# Antibody variants against a helical site on ExbD

A histidine on a helix marks this site on the biopolymer transporter ExbD from Candidatus Desantisbacteria. Methionine, leucine and basic side chains follow it along the helix, and a strand runs nearby.

Target sequence: MITAPLMMQPIMEVKLPKAVTVEGEEKENITVTIAMNGKIAVNEKEVTWGNFPAELTERIKRSTDKFVIIRADENASHGEMLKVMRIARDAGAKKQTIATEQKTK

Starting antibody Fv: VH: QVQLVQSGAEVKKPGASVKVSCKGSGYSIIDDDIHWVRQAPGQRLEWIGSILVAFALPRYNQKFKGRVTLTVDISASTAYMELSSLRSEDTAVYYCARTLSFLLQMDIWGQGTLVTVSS VL: DVVMTQSPLSLPVTPGEPASISCRSSQSLLSAGGEYLLNWYLQKPGQSPQLLIYGASNRYSGVPDRFSGSGSGTDFTLKISRVEAEDVGVYYCMQHLHSPYTFGQGTKVEIK

The two are predicted to dock like this:
């Protein structure tokens, strides 16, 4: 039996970058997933890059905290991460962070 | 005017390390992906890696694995590249460059820093 | 690593004449978003590289319209419709789809 702290299963398989950070996603966070193959999702919904700005904007509009977490494959393009960061800011995100795999000491 | 200003030329012996700085002038680099590229005399440009400044998240060309460290000081609007265990073939001009967006890769370049490695 | 191959490597031109530079990649540069991740840079003598063309065909801000880019897949071309004296230098193509990012050998354009 796997007893991990409240782990959300991503809809896309990614390898997160390793870092010494605070783990976990806060409740009501908006999660953007960027896979190594360039596919993108908002929370549980895979979208096209064409549809992504509208989907993210709608989610941020409904969100109280307006907090975006970026789950990018460790080999994902920084350019794609920059694109997501800027779209989220323009859509009204108040805070953004990256999801990391927490390192063991 | 948006500029990237690099530290001055360096002369090093084999086995030493060098740390090159790249400072945003006229703007803050917080929203940038800062790239490092080198050019040995008479050779093509060679990508070393980049750092996504807002998260201090580096990415490296595997060719330089274990010898290069990319860091940032956000409050100083400055990115750094440190190259260790220097060899004579590391003699080159080292450039920093910013990426504005997904397609606009390395749109603004620093003036370059000559690093000479000689015994 | 993706190999970028430019042709010609040396291009002497007469001012006012057209110039054309070829760049071929060893792998397709088509991204998942439908863009070709191919840029062109000019390095003038004694200067840092400067961006000319991004996404294979888009002129960067401030770049004269005599510069144009085209191509798809693995084959790309930079054209200068009427070469001017200020256009001398080394032209590089660069791909940024596959890590590590790689540059072509350069094409030296000079006035003859």
């Amino acid at each position: 039996m796997i007893t991990a702290p409240l782990m959300m299963q991503p809809i896309m398989e990614v390898k997160l970058p390793k870092a010494v950070t605070v783990e976990g996603e806060e409740k009501e966070n908006i999660t953007v997933t960027i896979a190594m193959n360039g596919k993108i999702a908002v929370n549980e919904k895979e979208v096209t890059w064409g549809n992504f700005p509208a989907e993210l904007t709608e989610r941020i509009k409904r969100s109280t905290d307006k907090f975006v977490i970026i789950r990018a494959d460790e080999n994902a393009s920084h350019g794609e991460m920059l694109k997501v960061m800027r779209i989220a800011r323009d859509a009204g995100a108040k805070k953004q962070t990256i999801a990391t795999e927490q390192k063991t000491k | 005017q948006v500029q990237l200003v690099q530290s001055g030329a360096e002369v090093k012996k084999p086995g030493a390390s060098v740390k090159v700085s790249c400072k945003g002038s006229g703007y803050s680099i917080i929203d940038d992906d800062i790239h490092w590229v080198r050019q040995a005399p008479g050779q093509r440009l060679e990508w070393i890696g980049s750092i996504l400044v807002a998260f201090a998240l580096p990415r490296y060309n595997q060719k330089f694995k274990g010898r290069v460290t990319l860091t940032v000081d956000i409050s100083a609007s400055t990115a750094y590249m440190e190259l260790s265990s220097l060899r004579s073939e590391d003699t080159a001009v080292y450039y920093c460059a910013r990426t504005l967006s997904f397609l606009l890769q390395m749109d603004i370049w620093g003036q370059g820093t000559l690093v000479t490695v000689s015994s | 690593d993706v190999v970028m191959t430019q042709s010609p490597l040396s291009l002497p031109v007469t001012p006012g004449e057209p110039a054309s530079i070829s760049c071929r990649s060893s792998q397709s540069l088509l991204s998942a978003g439908g863009e070709y991740l191919l840029n062109w840079y000019l390095q003038k003598p004694g200067q840092s590289p400067q961006l000319l063309i991004y996404g294979a065909s888009n002129r960067y801000s401030g770049v004269p319209d005599r510069f144009s880019g085209s191509g798809s897949g693995t084959d790309f071309t930079l054209k200068i419709s009427r070469v001017e004296a200020e256009d001398v230098g080394v032209y590089y193509c660069m791909q940024h789809l596959h890590s590590p990012y790689t540059f072509g050998q350069g094409t030296k354009v000079e006035i003859k």

Every structure and outcome here is a model's prediction, and none comes from an experiment. Numbering is sequential along each chain rather than by an antibody scheme. Binder residues are marked VH or VL, and unmarked numbered residues are the target's.

At the start, VH Asp33 and VH Ser50 hydrogen-bond to the histidine, His78. VH Leu52, VH Phe55 and VH Leu57 cover the neighbouring nonpolar surface, while VH Asp31 reaches Arg86 and Arg89.

## 1. VH Asp31Glu/Ile51Leu/Thr99Gln

The predicted outcome of VH Asp31Glu/Ile51Leu/Thr99Gln is a loss of binding. Beforehand, VH Asp31 makes a salt bridge with Arg89 and a backbone hydrogen bond to Arg86, while VH Ile51 grazes His78 and VH Thr99 grazes Leu82. The mutant cannot be placed reliably, and no single replacement can be blamed.

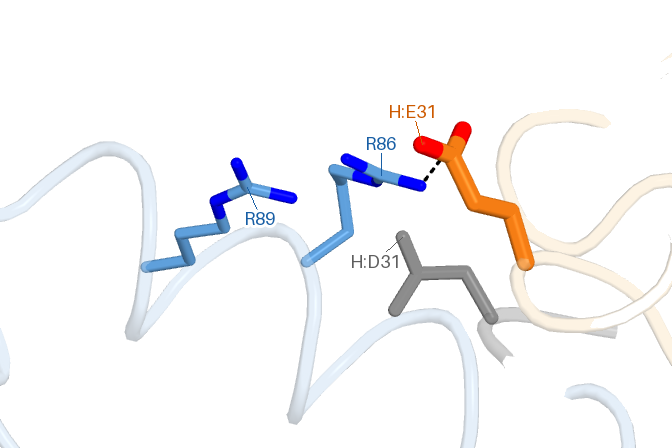
VH Asp31Glu is shown with the old side chain in gray, the new one in orange, and target residues Arg86 and Arg89 in blue. Here and below, any dashes link polar atoms that lie close in one sampled model; only those that persist from model to model count as bonds in the text.

## 2. VH Ser101Met

When it comes to VH Ser101Met, predicted binding stays about where it was. The serine, in CDR-H3, has no steady contact, and methionine only brushes Arg86, apparently too lightly to matter. The starting design stays.

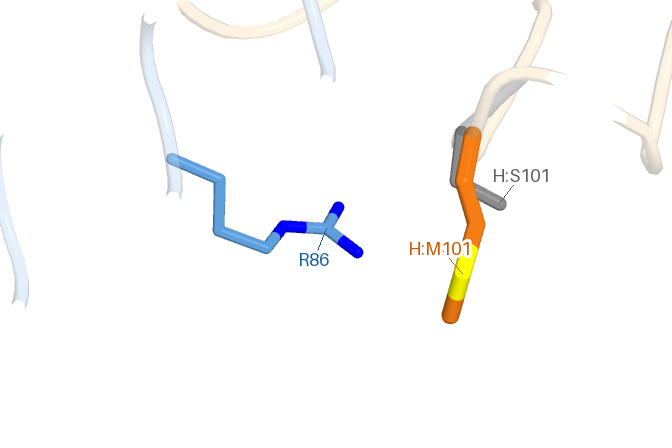
VH Ser101Met is shown beside Arg86.

## 3. VL Gly33Lys

Consider VL Gly33Lys: relative to the best design so far, computed affinity is lowered. The CDR-L1 glycine lightly touches Trp49, and the mutant's placement is uncertain. A positive charge may be unwelcome near the target's Lys83.

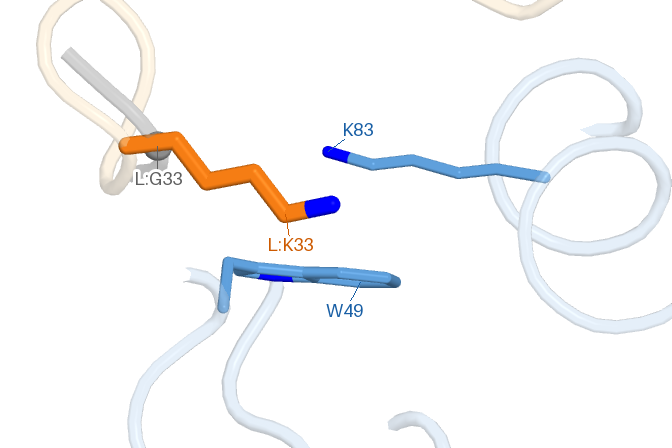
VL Gly33Lys is laid onto the earlier design's pose, near Trp49 and Lys83.

## 4. VH Leu52Ser

With VH Leu52Ser, binding is expected to decrease sharply. This CDR-H2 leucine rests against His78, Met81, Leu82 and Met85. No dependable pose emerges for the mutant, but a small polar serine would presumably leave this greasy face of the helix uncovered.

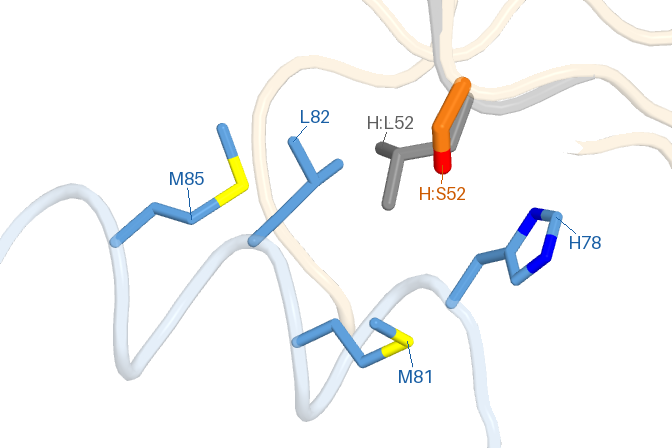
VH Leu52Ser is overlaid on the earlier pose with His78, Met81, Leu82 and Met85.

## 5. VH Leu52Gly

The modelled outcome of VH Leu52Gly is a large loss of binding. Glycine removes the side chain that lies against the helix, and the complex has no trustworthy arrangement. Lost nonpolar packing is again the likely cause.

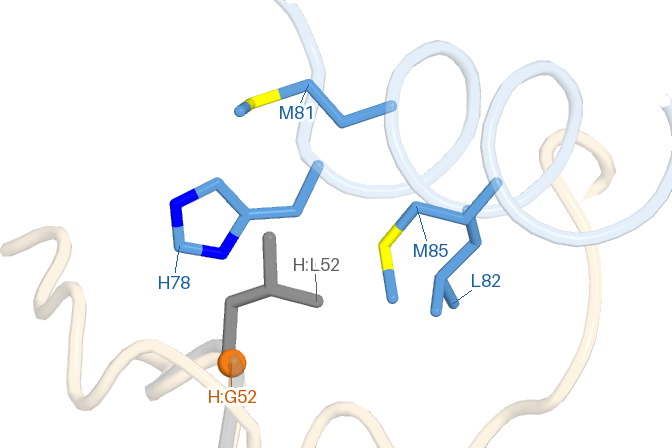
VH Leu52Gly is superimposed on the earlier pose with His78, Met81, Leu82 and Met85.

## 6. VH Phe55Met

As for VH Phe55Met, predicted binding gets much worse. The phenylalanine spans Met85 on the helix and Gln96, Thr97 and Ile98 on the strand, whereas the mutant cannot be positioned with confidence. Methionine is also nonpolar, so the ring's broad, rigid shape probably matters.

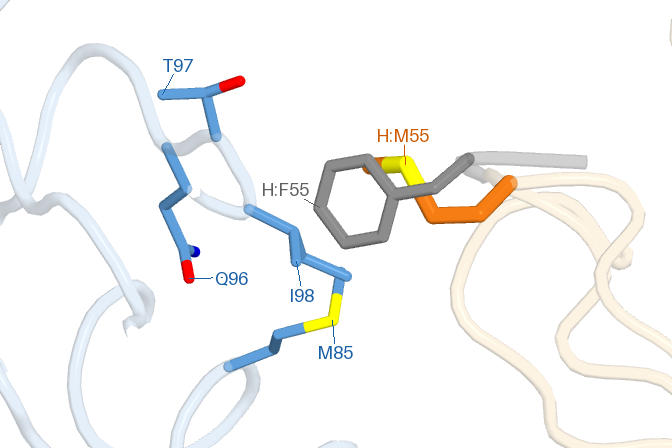
VH Phe55Met is shown with Met85, Gln96, Thr97 and Ile98.

## 7. VH Ile51His

Consider VH Ile51His: computed affinity is essentially neither raised nor lowered. Isoleucine only skims His78, and the new histidine makes no lasting contact, suggesting that this side chain contributes little directly. The starting design remains the best so far.

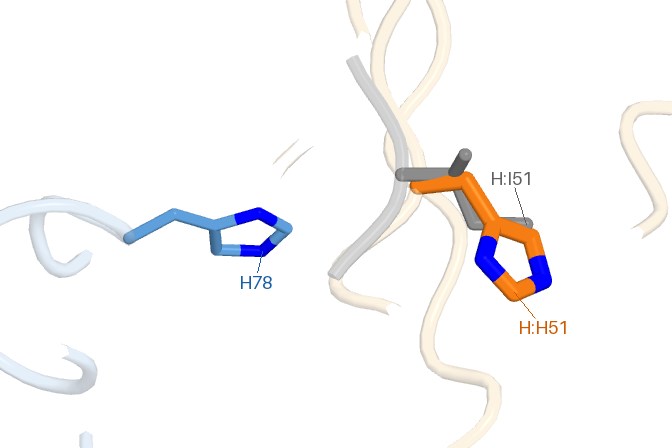
VH Ile51His is shown near His78.

## 8. VH Asp33Val

With VH Asp33Val, binding is expected to increase greatly, and this mutant becomes the best design so far. The CDR-H1 aspartate lies against His78 and hydrogen-bonds to it. Valine gives up that bond and contacts both His78 and Leu82.

Elsewhere, VH Leu57 gains a backbone hydrogen bond to His78, and VH Arg59 bonds to the backbone of Asp73 and Glu74. Burying a carboxylate is costly, so its removal may let the neighbouring loop settle against the target.

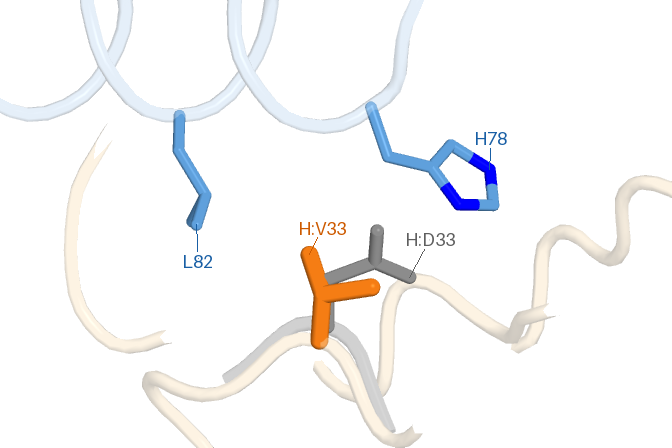
VH Asp33Val is shown with His78 and Leu82.

## 9. VH Leu52Ile

The predicted result of VH Leu52Ile is a large loss of binding. Leucine now contacts His78, Met81 and Met85, while its isomer yields no reliable pose. Size and hydrophobicity hardly change, so branching closer to the backbone probably spoils the fit.

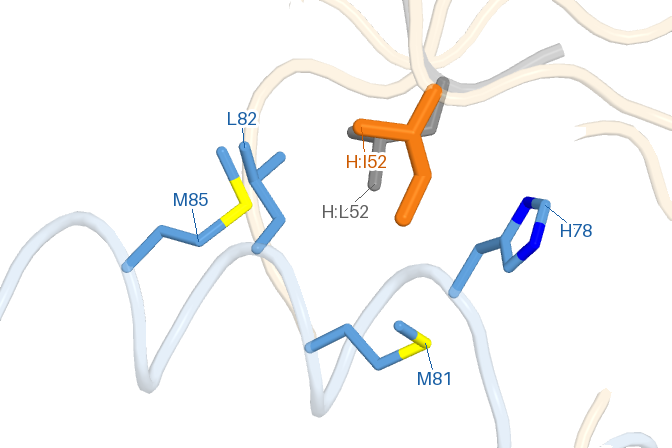
VH Leu52Ile is shown with His78, Met81, Leu82 and Met85.

## 10. VH Asp31Asn/Leu100Ser and VL Gly33Ser

When it comes to VH Asp31Asn/Leu100Ser with VL Gly33Ser, predicted binding gets better, and all three replacements are carried forward. VH Asn31 loses the Arg89 salt bridge and only grazes Leu82 and Arg89. VH Ser100 trades a backbone hydrogen bond to Arg86 for a light touch on Leu82, and VL Ser33 sits more fully against Trp49.

CDR-H3 contacts also shift. VH Ser101 and VH Leu104 meet Leu82, while VH Phe102 leaves Gly79, Glu80 and Lys83 and gains a backbone hydrogen bond to Arg86. This rearrangement may help, but the mutant does not separate the three contributions.

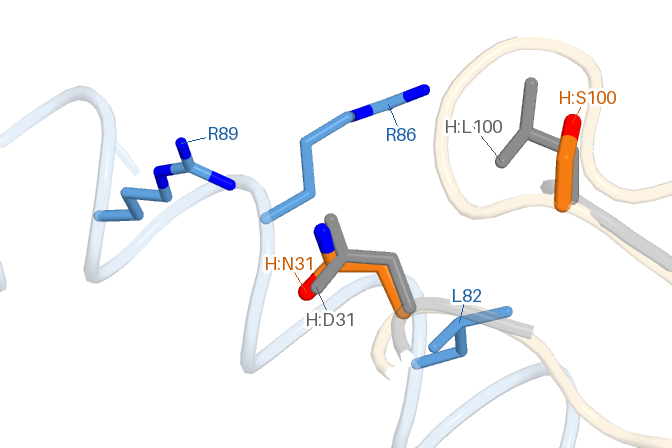
VH Asp31Asn/Leu100Ser is shown with Leu82, Arg86 and Arg89.

## 11. VH Leu52Ile/Phe55Met/Leu104Thr

Consider VH Leu52Ile/Phe55Met/Leu104Thr: modelled affinity falls far below that of the best design so far. The original side chains cover helix and strand, with VH Leu104 on Leu82 and Lys83, and the mutant's pose is unresolved. The first two replacements are each damaging alone in earlier backgrounds, so the threonine's effect is unknown.

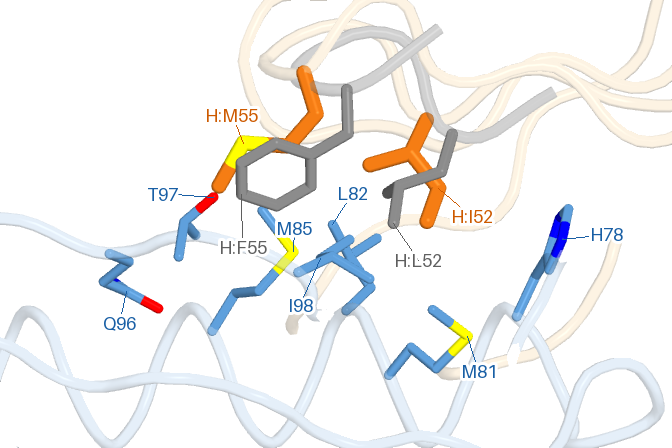
VH Leu52Ile/Phe55Met is shown with His78, Met81, Leu82, Met85 and Gln96 to Ile98.

## 12. VH Leu52Phe

With VH Leu52Phe, binding is expected to drop steeply. The ring keeps leucine's contacts with His78, Met81 and Met85 and adds Leu82. Other contacts appear, including a hydrogen bond from VL Ser33 to Lys83, while VH Phe55 loses Gln96. The contacts alone do not explain the drop, though the larger ring may strain the fit.

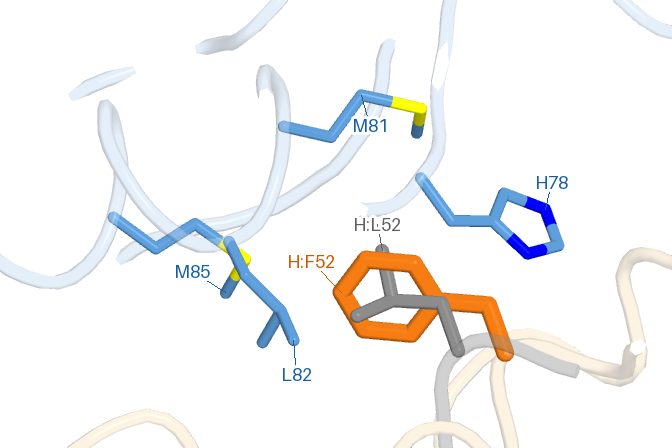
VH Leu52Phe is shown with His78, Met81, Leu82 and Met85.

## 13. VH Asn31Asp

The computed outcome of VH Asn31Asp is little change in binding, so asparagine stays. Aspartate restores the Arg89 salt bridge in place of glancing contacts, and VH Phe102 gains packing against Arg86. The bridge may only repay the cost of shedding water. This reversal suggests that the gain in mutant 10 comes from one or both of its other replacements.

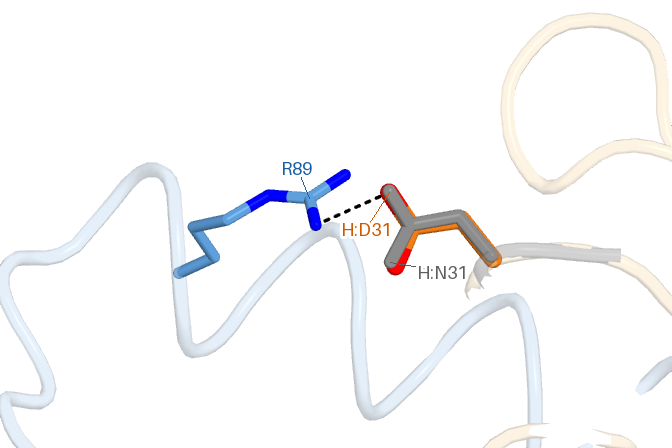
VH Asn31Asp is shown beside Arg89.

## 14. VH Ser101Met

As for VH Ser101Met in the current background, predicted binding improves, and the replacement is kept. Serine contacts Leu82 and makes a backbone hydrogen bond to Arg86, whereas methionine lies across Leu82, Met85 and Arg86. The same replacement is neutral in mutant 2, so the intervening changes seem to position CDR-H3 where a long nonpolar side chain can reach the helix.

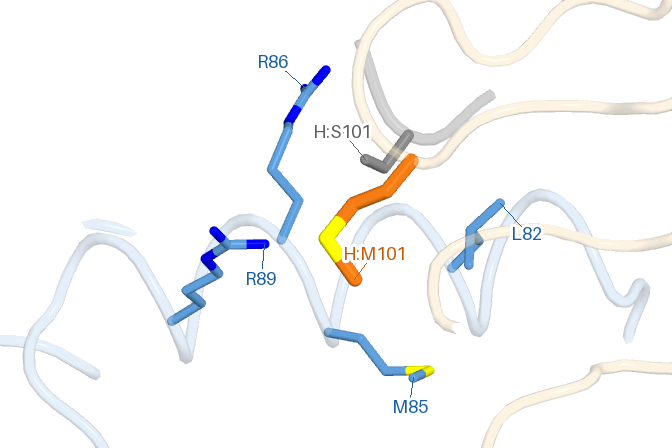
VH Ser101Met is shown with Leu82, Met85, Arg86 and Arg89.

## 15. VL Ser33Tyr

Consider VL Ser33Tyr: modelled affinity is about level with the best design so far, which keeps its serine. Tyrosine retains the Trp49 contact and adds Lys83 without evident benefit. Since a large ring fits, lysine's penalty in mutant 3 more plausibly reflects charge than size, although the backgrounds differ.

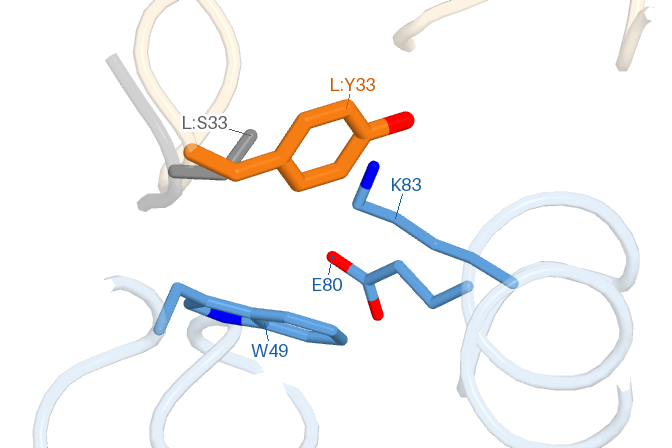
VL Ser33Tyr is shown with Trp49, Glu80 and Lys83.

## 16. VH Leu52Pro

With VH Leu52Pro, binding is expected to decrease greatly. Proline keeps His78 but loses Met81 and Met85. VH Leu57 also parts from Met81 and VH Phe102 from Arg89, while VH Arg59 picks up Asn75. Uncovering the methionines probably drives the loss, and proline may distort the backbone too.

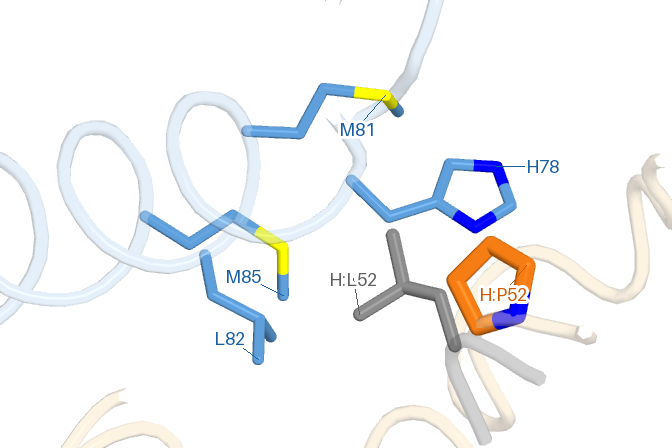
VH Leu52Pro is shown with His78, Met81, Leu82 and Met85.

## 17. VH Leu52Val/Arg59Gln/Met101Trp

The predicted outcome of VH Leu52Val/Arg59Gln/Met101Trp is a large loss of binding. VH Val52 reaches only His78. VH Gln59 keeps the hydrogen bonds to the backbone of Glu74 and Ala76 but no longer rests against Glu74, and VH Trp101 extends its reach to Arg89. VH Leu57 loses its bond to His78, and VH Phe102 leaves Arg89. Earlier mutants make the valine a likely cause, but it is not isolated here.

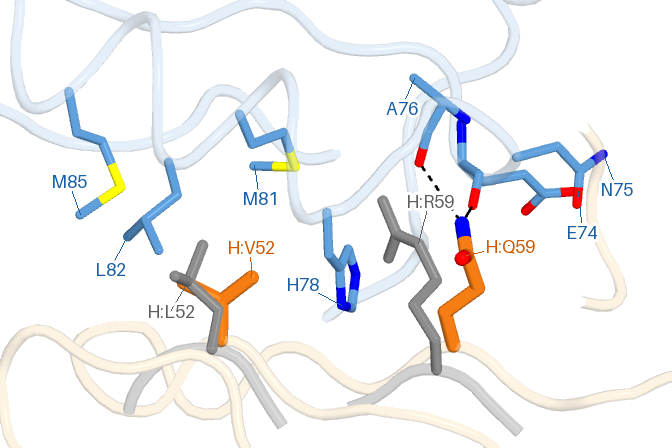
VH Leu52Val/Arg59Gln is shown with Glu74 to Ala76, His78, Met81, Leu82 and Met85.

## 18. VH Val33Ser

When it comes to VH Val33Ser, predicted binding stays roughly where it was, and valine is retained. Serine keeps the His78 contact and loses Leu82. The gain in mutant 8 therefore seems to owe more to removing aspartate than to adding nonpolar packing.

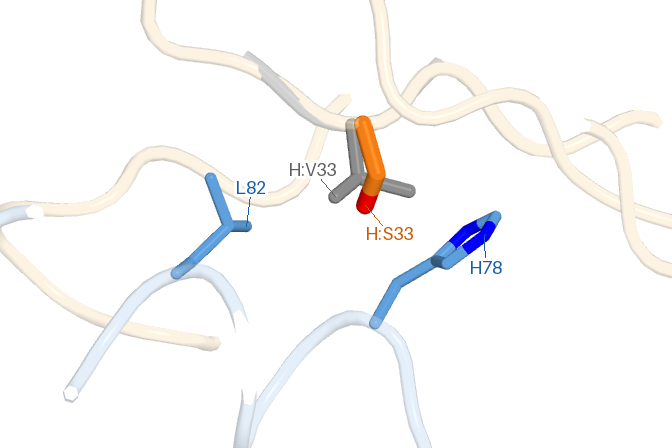
VH Val33Ser is shown with His78 and Leu82.

## The best design and what the target favors

Mutant 14 is the best overall, carrying VH Asp31Asn/Asp33Val/Leu100Ser/Ser101Met and VL Gly33Ser. It is predicted to bind far better than the start, and its interface is modelled with confidence.

Final sequence: VH: QVQLVQSGAEVKKPGASVKVSCKGSGYSIINDVIHWVRQAPGQRLEWIGSILVAFALPRYNQKFKGRVTLTVDISASTAYMELSSLRSEDTAVYYCARTSMFLLQMDIWGQGTLVTVSS VL: DVVMTQSPLSLPVTPGEPASISCRSSQSLLSASGEYLLNWYLQKPGQSPQLLIYGASNRYSGVPDRFSGSGSGTDFTLKISRVEAEDVGVYYCMQHLHSPYTFGQGTKVEIK

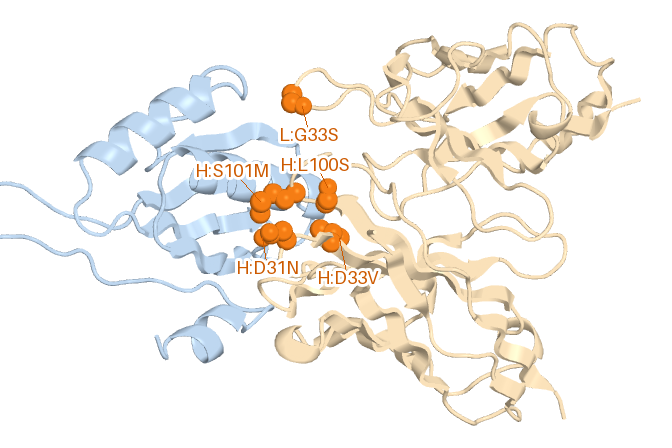
The final complex is shown with the target in pale blue, the binder in pale orange, and side chains that differ from the start as orange spheres.

The predictions favor closely fitted nonpolar cover over the helix. That means leucine at VH 52, against His78, Met81 and Met85, and phenylalanine at VH 55, linking helix and strand. Methionine at VH 101 helps once it can reach Leu82 and Met85. Beside His78, they favor a small uncharged residue, valine or serine, at VH 33. Around this core, the modelled interface keeps hydrogen bonds from VH Ser50 and the VH Leu57 backbone to His78, and from VH Arg59 to the preceding loop.

VH 31 accepts asparagine or aspartate, and VL 33 accepts serine or tyrosine against Trp49. The predictions argue against aspartate at VH 33, lysine at VL 33, methionine at VH 55, and every tested replacement of VH Leu52, even one that adds contacts.